The target is a nucleotidyltransferase domain-containing protein from the Patescibacteria group. Its site is mostly helical, with nonpolar side chains lying among charged and polar ones.

Target sequence: MKQNYVRKLNLLFKNKLKKHGVVLAYLYGSQARGDVMAESDVDIAVLLDKKVKEEKYLDKTLKLSVLFGQLYPGKEIGILILNQTTPLLKQNAIVEGKELYIADKLQKIMFENKALHEYEDTKKLRNIFNYFLNLRLKNI

Starting minibinder, 70 residues: MKTAQERYEIFQEKKKENQESFEKVAEEYRKNFDNLSEEEKQEYRAALEFLMLGKETYDEILADIEKEMQ

Modelled complex:
Amino acid sequence: MKQNYVRKLNLLFKNKLKKHGVVLAYLYGSQARGDVMAESDVDIAVLLDKKVKEEKYLDKTLKLSVLFGQLYPGKEIGILILNQTTPLLKQNAIVEGKELYIADKLQKIMFENKALHEYEDTKKLRNIFNYFLNLRLKNI
Amino acid sequence: MKTAQERYEIFQEKKKENQESFEKVAEEYRKNFDNLSEEEKQEYRAALEFLMLGKETYDEILADIEKEMQ
Repeated sequence: MKQNYVRKLNLLFKNKLKKHGVVLAYLYGSQARGDVMAESDVDIAVLLDKKVKEEKYLDKTLKLSVLFGQLYPGKEIGILILNQTTPLLKQNAIVEGKELYIADKLQKIMFENKALHEYEDTKKLRNIFNYFLNLRLKNI
Repeated sequence: MKTAQERYEIFQEKKKENQESFEKVAEEYRKNFDNLSEEEKQEYRAALEFLMLGKETYDEILADIEKEMQ
């Protein structure tokens, strides 16, 4: 298997992601979006290092869309900042997405642990609420 | 959209990765214990506790998927 050229490009790109403070990146489907991002051809969910302050997130979104655009020439890039998303969107990225970048394995495991735990905690409440609501609506 | 079987396999692998990470962190803690500051010991303990929570989370997810497949 002769993949050395492809690996070299991936390493350089990984270094750029690290310099921008990216900890994880997932390629995820349009199903994970619920907004006007429907124009995006490629959707990337990223987790930023905790040292990246929230006031920088818009700037990071713009810079990362340009950077990922280099991987997907001619494609519109949508960036989702996982640090400020819901457990549902995090769970969708983790389960339905494909891993593009992992700064280190422990950081991924700890993020996924927390996100999935939070999703499972709220899932039970959502299921009870929806059951009760549907029962009430059916009896009208 | 992934099937219940596909999700089961994904979460089995994630559980396996979680357990492997727990063992690695635990081994580092044991080997370095005498050289760790109290602050560093607390960081290891917090990480190990979080990875133990992860096992419980994956067990719950897998059990729910098993019910779905029945």

Every verdict on binding here comes from calculations on modelled structures, with no experiment behind it.

The site takes in the target's Ile94 to Glu99 and a helical stretch from Lys105 to Lys124. The binder meets it with an N-terminal loop and two helices. Each mutation is made in the binder, and each mutant is built from and compared with the best design so far.

What happens when G54S gives a glycine in the second helix a small polar side chain? The mutation is predicted to diminish binding sharply. Gly54 only grazes the target's Asn113, whereas serine hydrogen-bonds to both Asn113 and His117. But the binder shifts, and although it gains contacts elsewhere, its Lys2 loses hydrogen bonds to target Val95 and Glu96, and its Arg7 leaves Val95. There may be too little room for a side chain in the original pose.

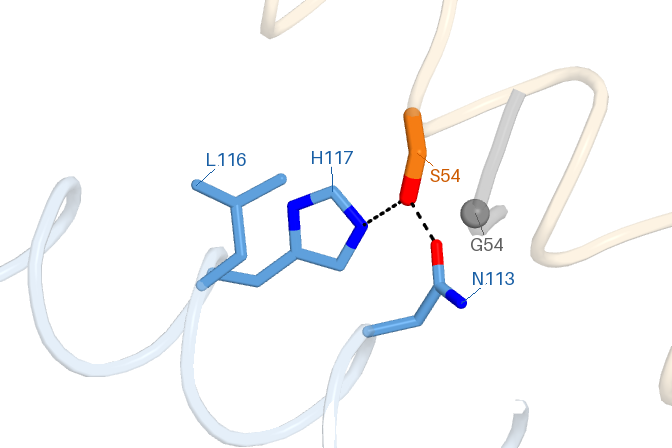
G54S is shown with the old residue in gray, the new side chain in orange and target Asn113, Leu116 and His117 in blue. The close-ups each come from a single predicted structure, whose polar contacts are dashed; the text follows the consensus of the predictions, so the two can differ.

How does M1Y, an aromatic ring at the N-terminus, fare? The calculation strongly disfavors it. Met1 brushes target Glu96, while tyrosine finds no lasting partner. The second helix gains some packing, but binder Lys2 again loses its hydrogen bonds and Arg7 its contact with target Val95, suggesting that the ring unsettles this end of the interface.

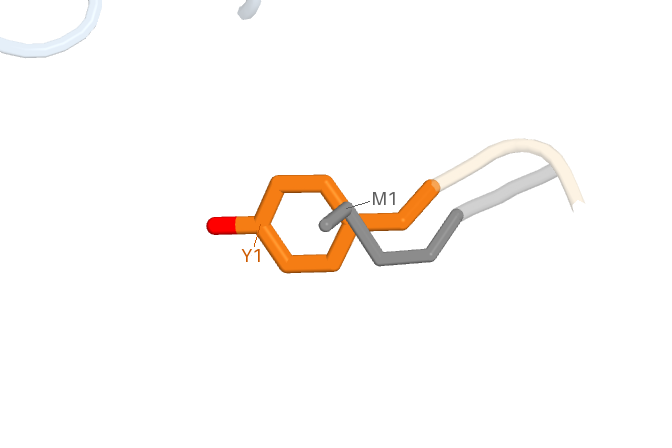
M1Y is shown with the old binder laid onto the new pose and no target residue near enough to draw.

What of L53Q, which trades leucine for an amide in the second helix? It is expected to enhance affinity and is carried forward. Leucine rests against target His117, glutamine makes only glancing contact there, and a backbone hydrogen bond from binder Phe50 to target Asn113 disappears. These contacts do not explain the gain.

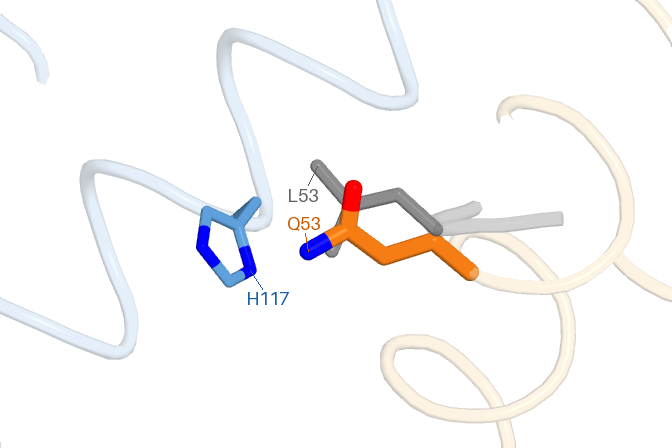
L53Q is shown beside target His117.

Does removing a charge from the second helix with E60Q matter? Predicted binding stays about the same, so Glu60 remains. The glutamate forms a salt bridge with target Lys124 but also sits near the negative Glu120. Glutamine gives up both the attraction and the repulsion, which may cancel.

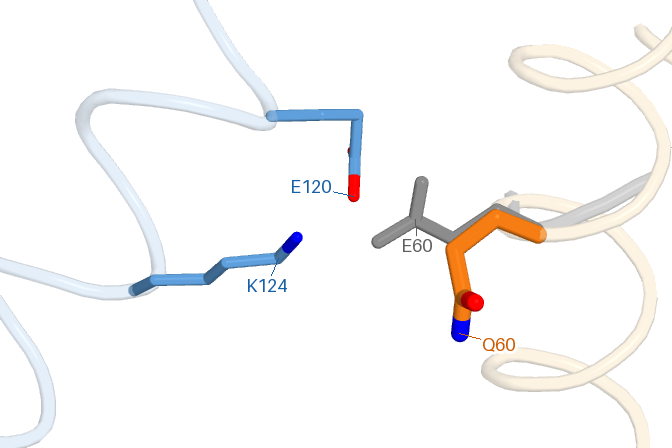
E60Q is shown with target Glu120 and Lys124.

What follows when Y58H puts a smaller ring in the second helix? This mutation is predicted to be very damaging. Tyr58 hydrogen-bonds to target Asn113 and lies against Leu116. The mutant cannot be placed reliably, so its contacts are unknown, though the shorter, more polar histidine may be unable to fill both roles.

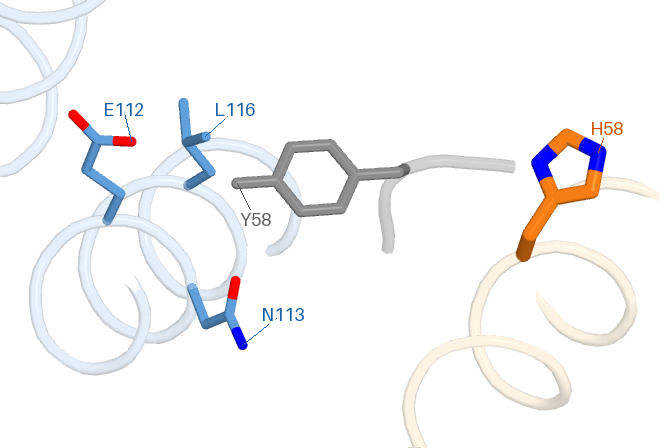
Y58H is laid onto the earlier design's pose, with target Glu112, Asn113 and Leu116.

How does the N-terminus respond to proline, in M1P? The change is predicted to be tolerated, without a gain, and is not kept. Methionine lightly touches target Arg33 and Glu96, and proline still skims Glu96, so little seems to be at stake.

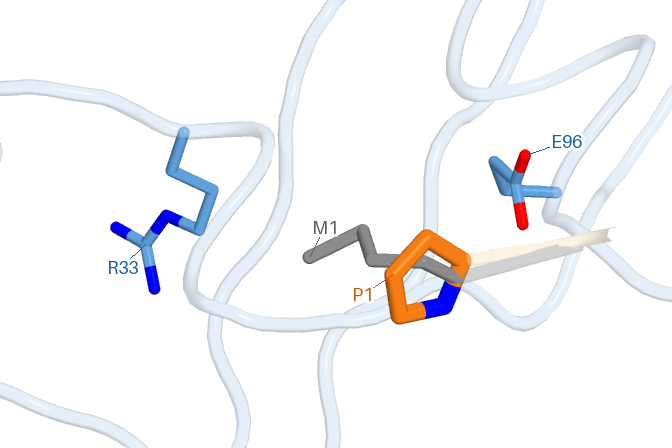
M1P is shown with target Arg33 and Glu96.

What does T57I do by making a second-helix position nonpolar? It is expected to reduce affinity. Threonine sits against target Leu116 and His117; isoleucine keeps His117 but exchanges Leu116 for Glu120. A hydrocarbon beside a carboxylate is probably a poorer match, and isoleucine lacks a hydroxyl for hydrogen bonding.

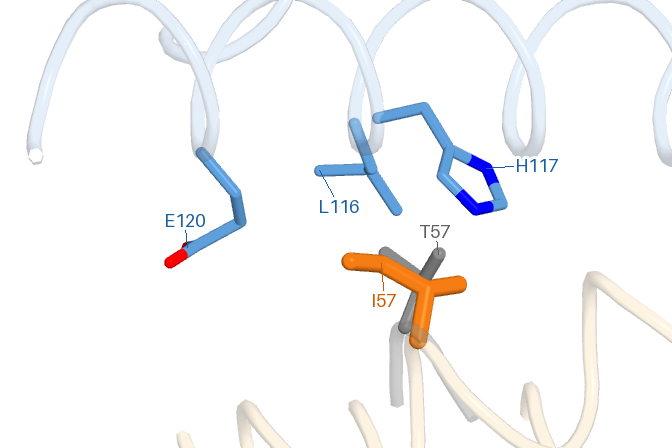
T57I is shown with target Leu116, His117 and Glu120.

And K2Y, in the N-terminal loop? A large loss of binding is predicted. Lys2 hydrogen-bonds to the backbone of target Val95 and, through its own backbone, to Glu96. Tyrosine lies against both residues and removes a positive charge near target Lys98, but makes neither bond. The hydrogen bonds appear to be worth more than those compensations.

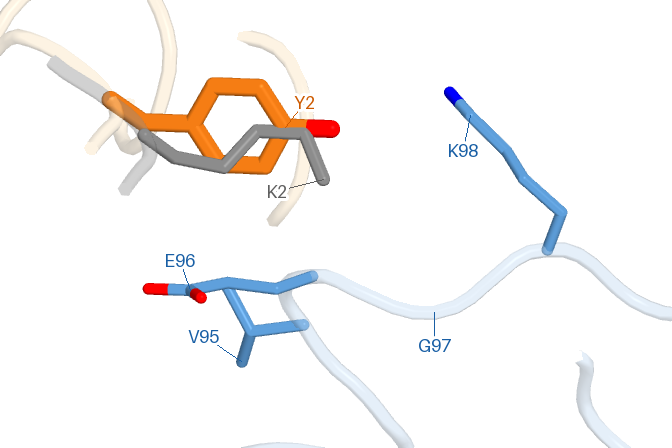
K2Y is shown with target Val95, Glu96, Gly97 and Lys98.

What comes of R7I, a shorter, uncharged side chain in the first helix? The mutant is heavily disfavored by the calculation. Both side chains contact target Val95, so the cause may be indirect. Despite new packing by the second helix, binder Lys2 loses its bond to the Val95 backbone, binder Glu17 parts from target Lys105, and the salt bridge from binder Glu60 to target Lys124 breaks.

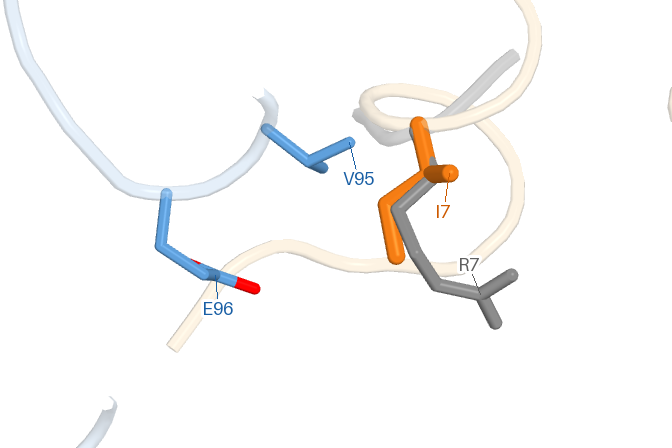
R7I is shown with target Val95 and Glu96.

How is S21K, a long positive side chain in the first helix, received? It is expected to reduce affinity greatly. Ser21 sits just within reach of target Leu106 and Ile109. The mutant has no dependable modelled position, but a small residue plausibly fits beside that nonpolar patch more easily than lysine.

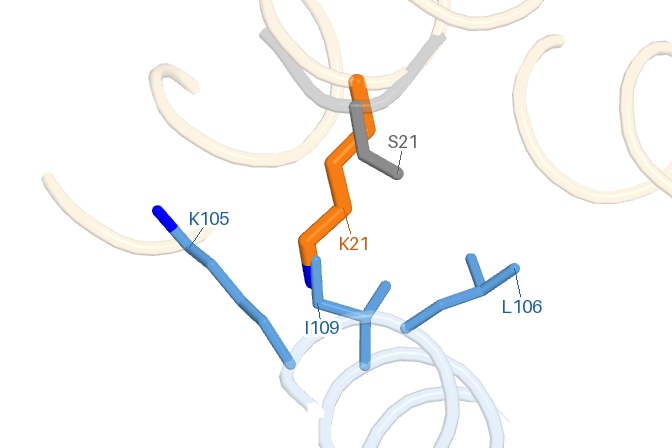
S21K is laid onto the earlier design's pose, with target Lys105, Leu106 and Ile109.

What about M52R in the second helix? It is predicted to boost binding, making M52R/L53Q the best design so far. Neither methionine nor arginine keeps a contact with the target, so the interface offers no direct explanation.

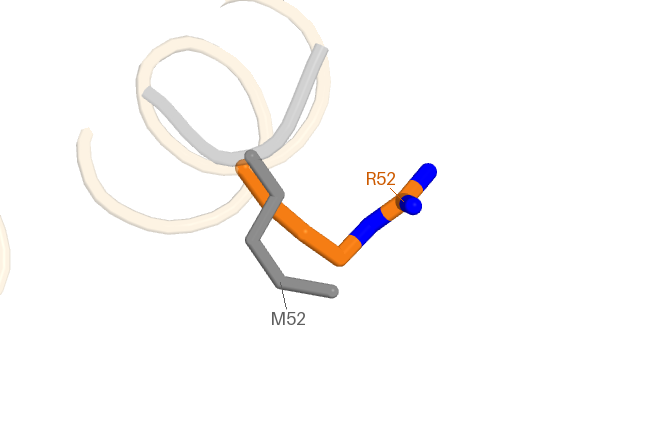
M52R is shown with no target residue near enough to draw.

With Arg52 in place, how does S21K behave? Once more it is predicted to be severely damaging. This time the lysine can be placed: it forms a salt bridge with target Glu112 but approaches the positive Lys108. The binder shifts and picks up other contacts, while its Lys2 loses hold of target Val95 and Glu96. As with G54S, a new local bond apparently cannot pay for a displaced interface.

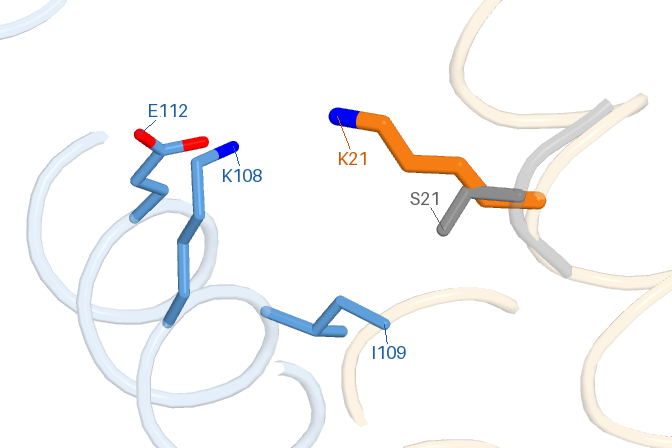
S21K is shown with target Lys108, Ile109 and Glu112, the old binder laid onto the new pose.

What results when F50Q replaces a second-helix ring with an amide? The mutation is predicted to be advantageous and joins the best design so far. Phenylalanine leans on target Met110, Asn113 and Lys114. Glutamine still presses against Met110 and adds hydrogen bonds to its backbone and to Asn113, probably satisfying polar groups that the ring could only cover. Binder Glu17 and Ser21 also settle against target Ile109, while binder Tyr58 swaps its hydrogen bond to Asn113 for packing.

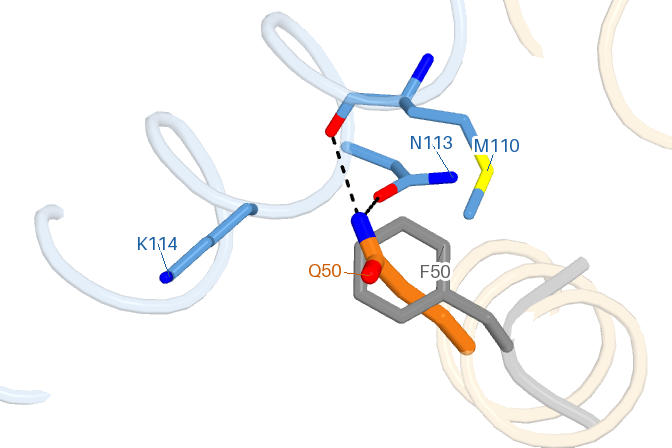
F50Q is shown with target Met110, Asn113 and Lys114.

Does a branched first residue, M1V, make a difference? Expected affinity is essentially unchanged, and Met1 stays. Both residues merely brush target Glu96, consistent with a position that contributes little directly.

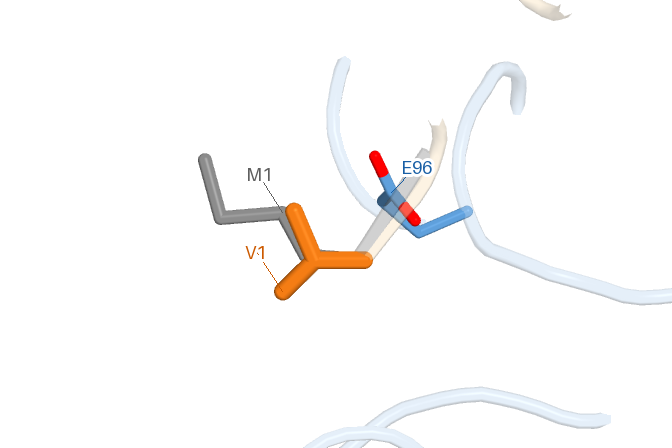
M1V is shown beside target Glu96.

Where does E60Y, an aromatic ring late in the second helix, lead? The calculation is indifferent, and the mutation is not adopted. Tyrosine only grazes target Lys124, losing the salt bridge along with the repulsion from Glu120. As with glutamine, the two effects seem to offset each other.

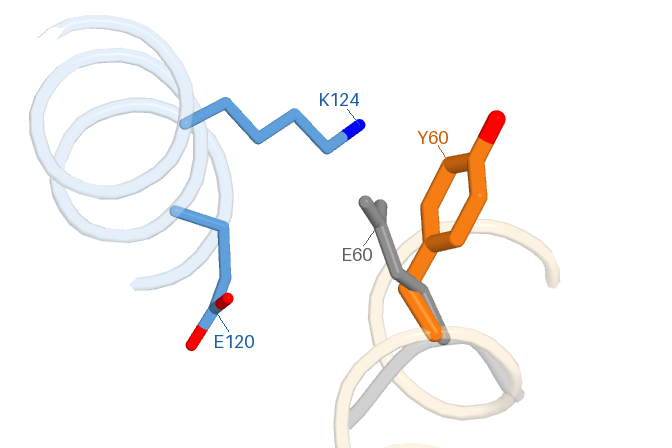
E60Y is shown with target Glu120 and Lys124.

What if Y58W enlarges a ring in the second helix? Binding is predicted to diminish steeply. Tyrosine now lies against target Asn113 and Leu116; tryptophan keeps Leu116 and hydrogen-bonds to Asn113. However, binder Gln50 loses its own bond to Asn113, and binder Glu17 and Ser21 leave target Ile109. Binder Lys14 gains a salt bridge with target Glu99 but nears the like-charged Lys108. The larger ring may disturb its neighbors' fit.

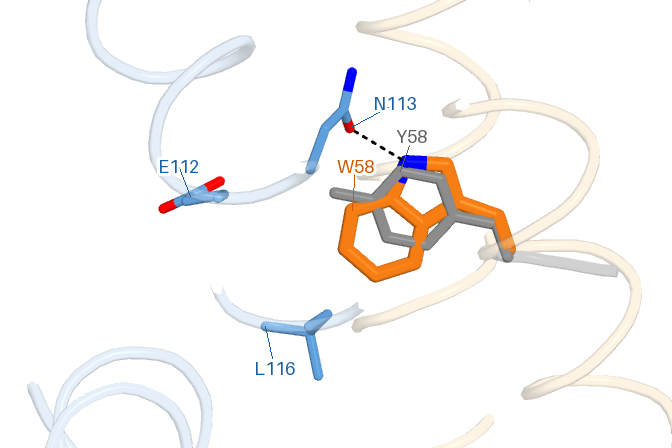
Y58W is shown with target Glu112, Asn113 and Leu116.

How does L51M, one nonpolar side chain for another in the second helix, turn out? It is strongly disfavored by the calculation. Leucine contacts target Met110, whereas methionine reaches to Ile109 and binder Ala47 meets Met110. Binder Glu17 loses Ile109, and target Asn113 loses both its bond to binder Gln50 and its packing with binder Tyr58. Shape seems to matter here as well as hydrophobicity.

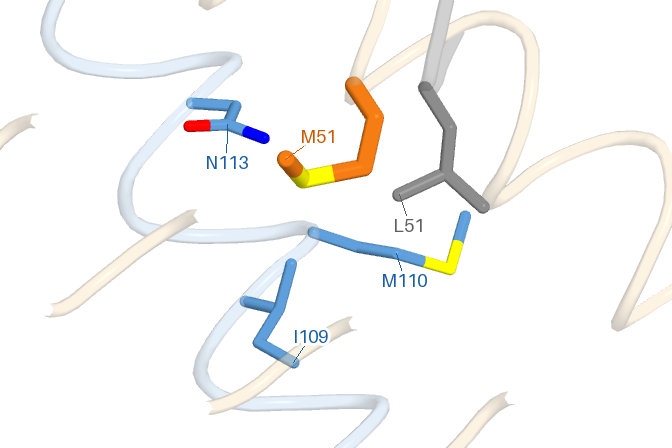
L51M is shown with target Ile109, Met110 and Asn113.

The best design overall is F50Q/M52R/L53Q. It is predicted to bind far better than the starting design, and its interface is modelled with confidence.

Final sequence: MKTAQERYEIFQEKKKENQESFEKVAEEYRKNFDNLSEEEKQEYRAALEQLRQGKETYDEILADIEKEMQ

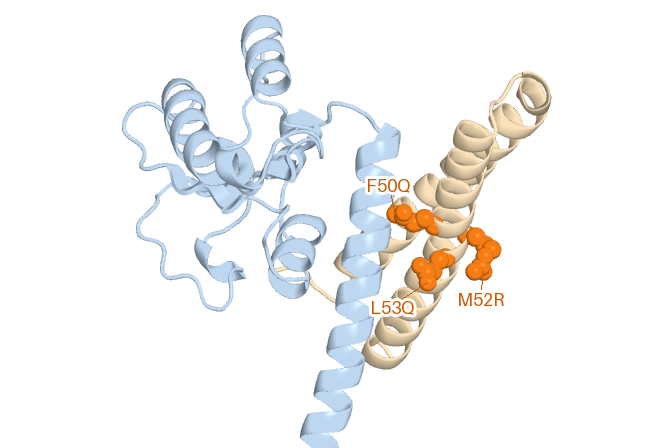
The whole final complex is shown with the target in pale blue, the binder in pale orange and the side chains that differ from the start as orange spheres.

The predictions favor a binder that holds two parts of this target together. At target Val95 and Glu96, they favor the binder's long, basic Lys2 and Arg7, with the hydrogen bonds of Lys2 intact. Along the target helix from Ile109 to His117, they favor a binder with an amide at 50, leucine at 51, glycine at 54, threonine at 57, tyrosine at 58 and a small side chain at 21. Binder Arg52 and Gln53 are also preferred, for reasons the contacts leave open. Binder Phe11 and Val25 supply nonpolar packing, Lys14 and Glu17 salt bridges, and Asn18 a hydrogen bond, though no mutant tests them.

In the calculations, binder position 60 accepts glutamine or tyrosine, and position 1 accepts proline or valine but not tyrosine. The changes to avoid are added bulk at 21 or 54, a different ring at 58, and new local contacts that come at the cost of the existing hydrogen bonds to target Val95, Glu96 and Asn113.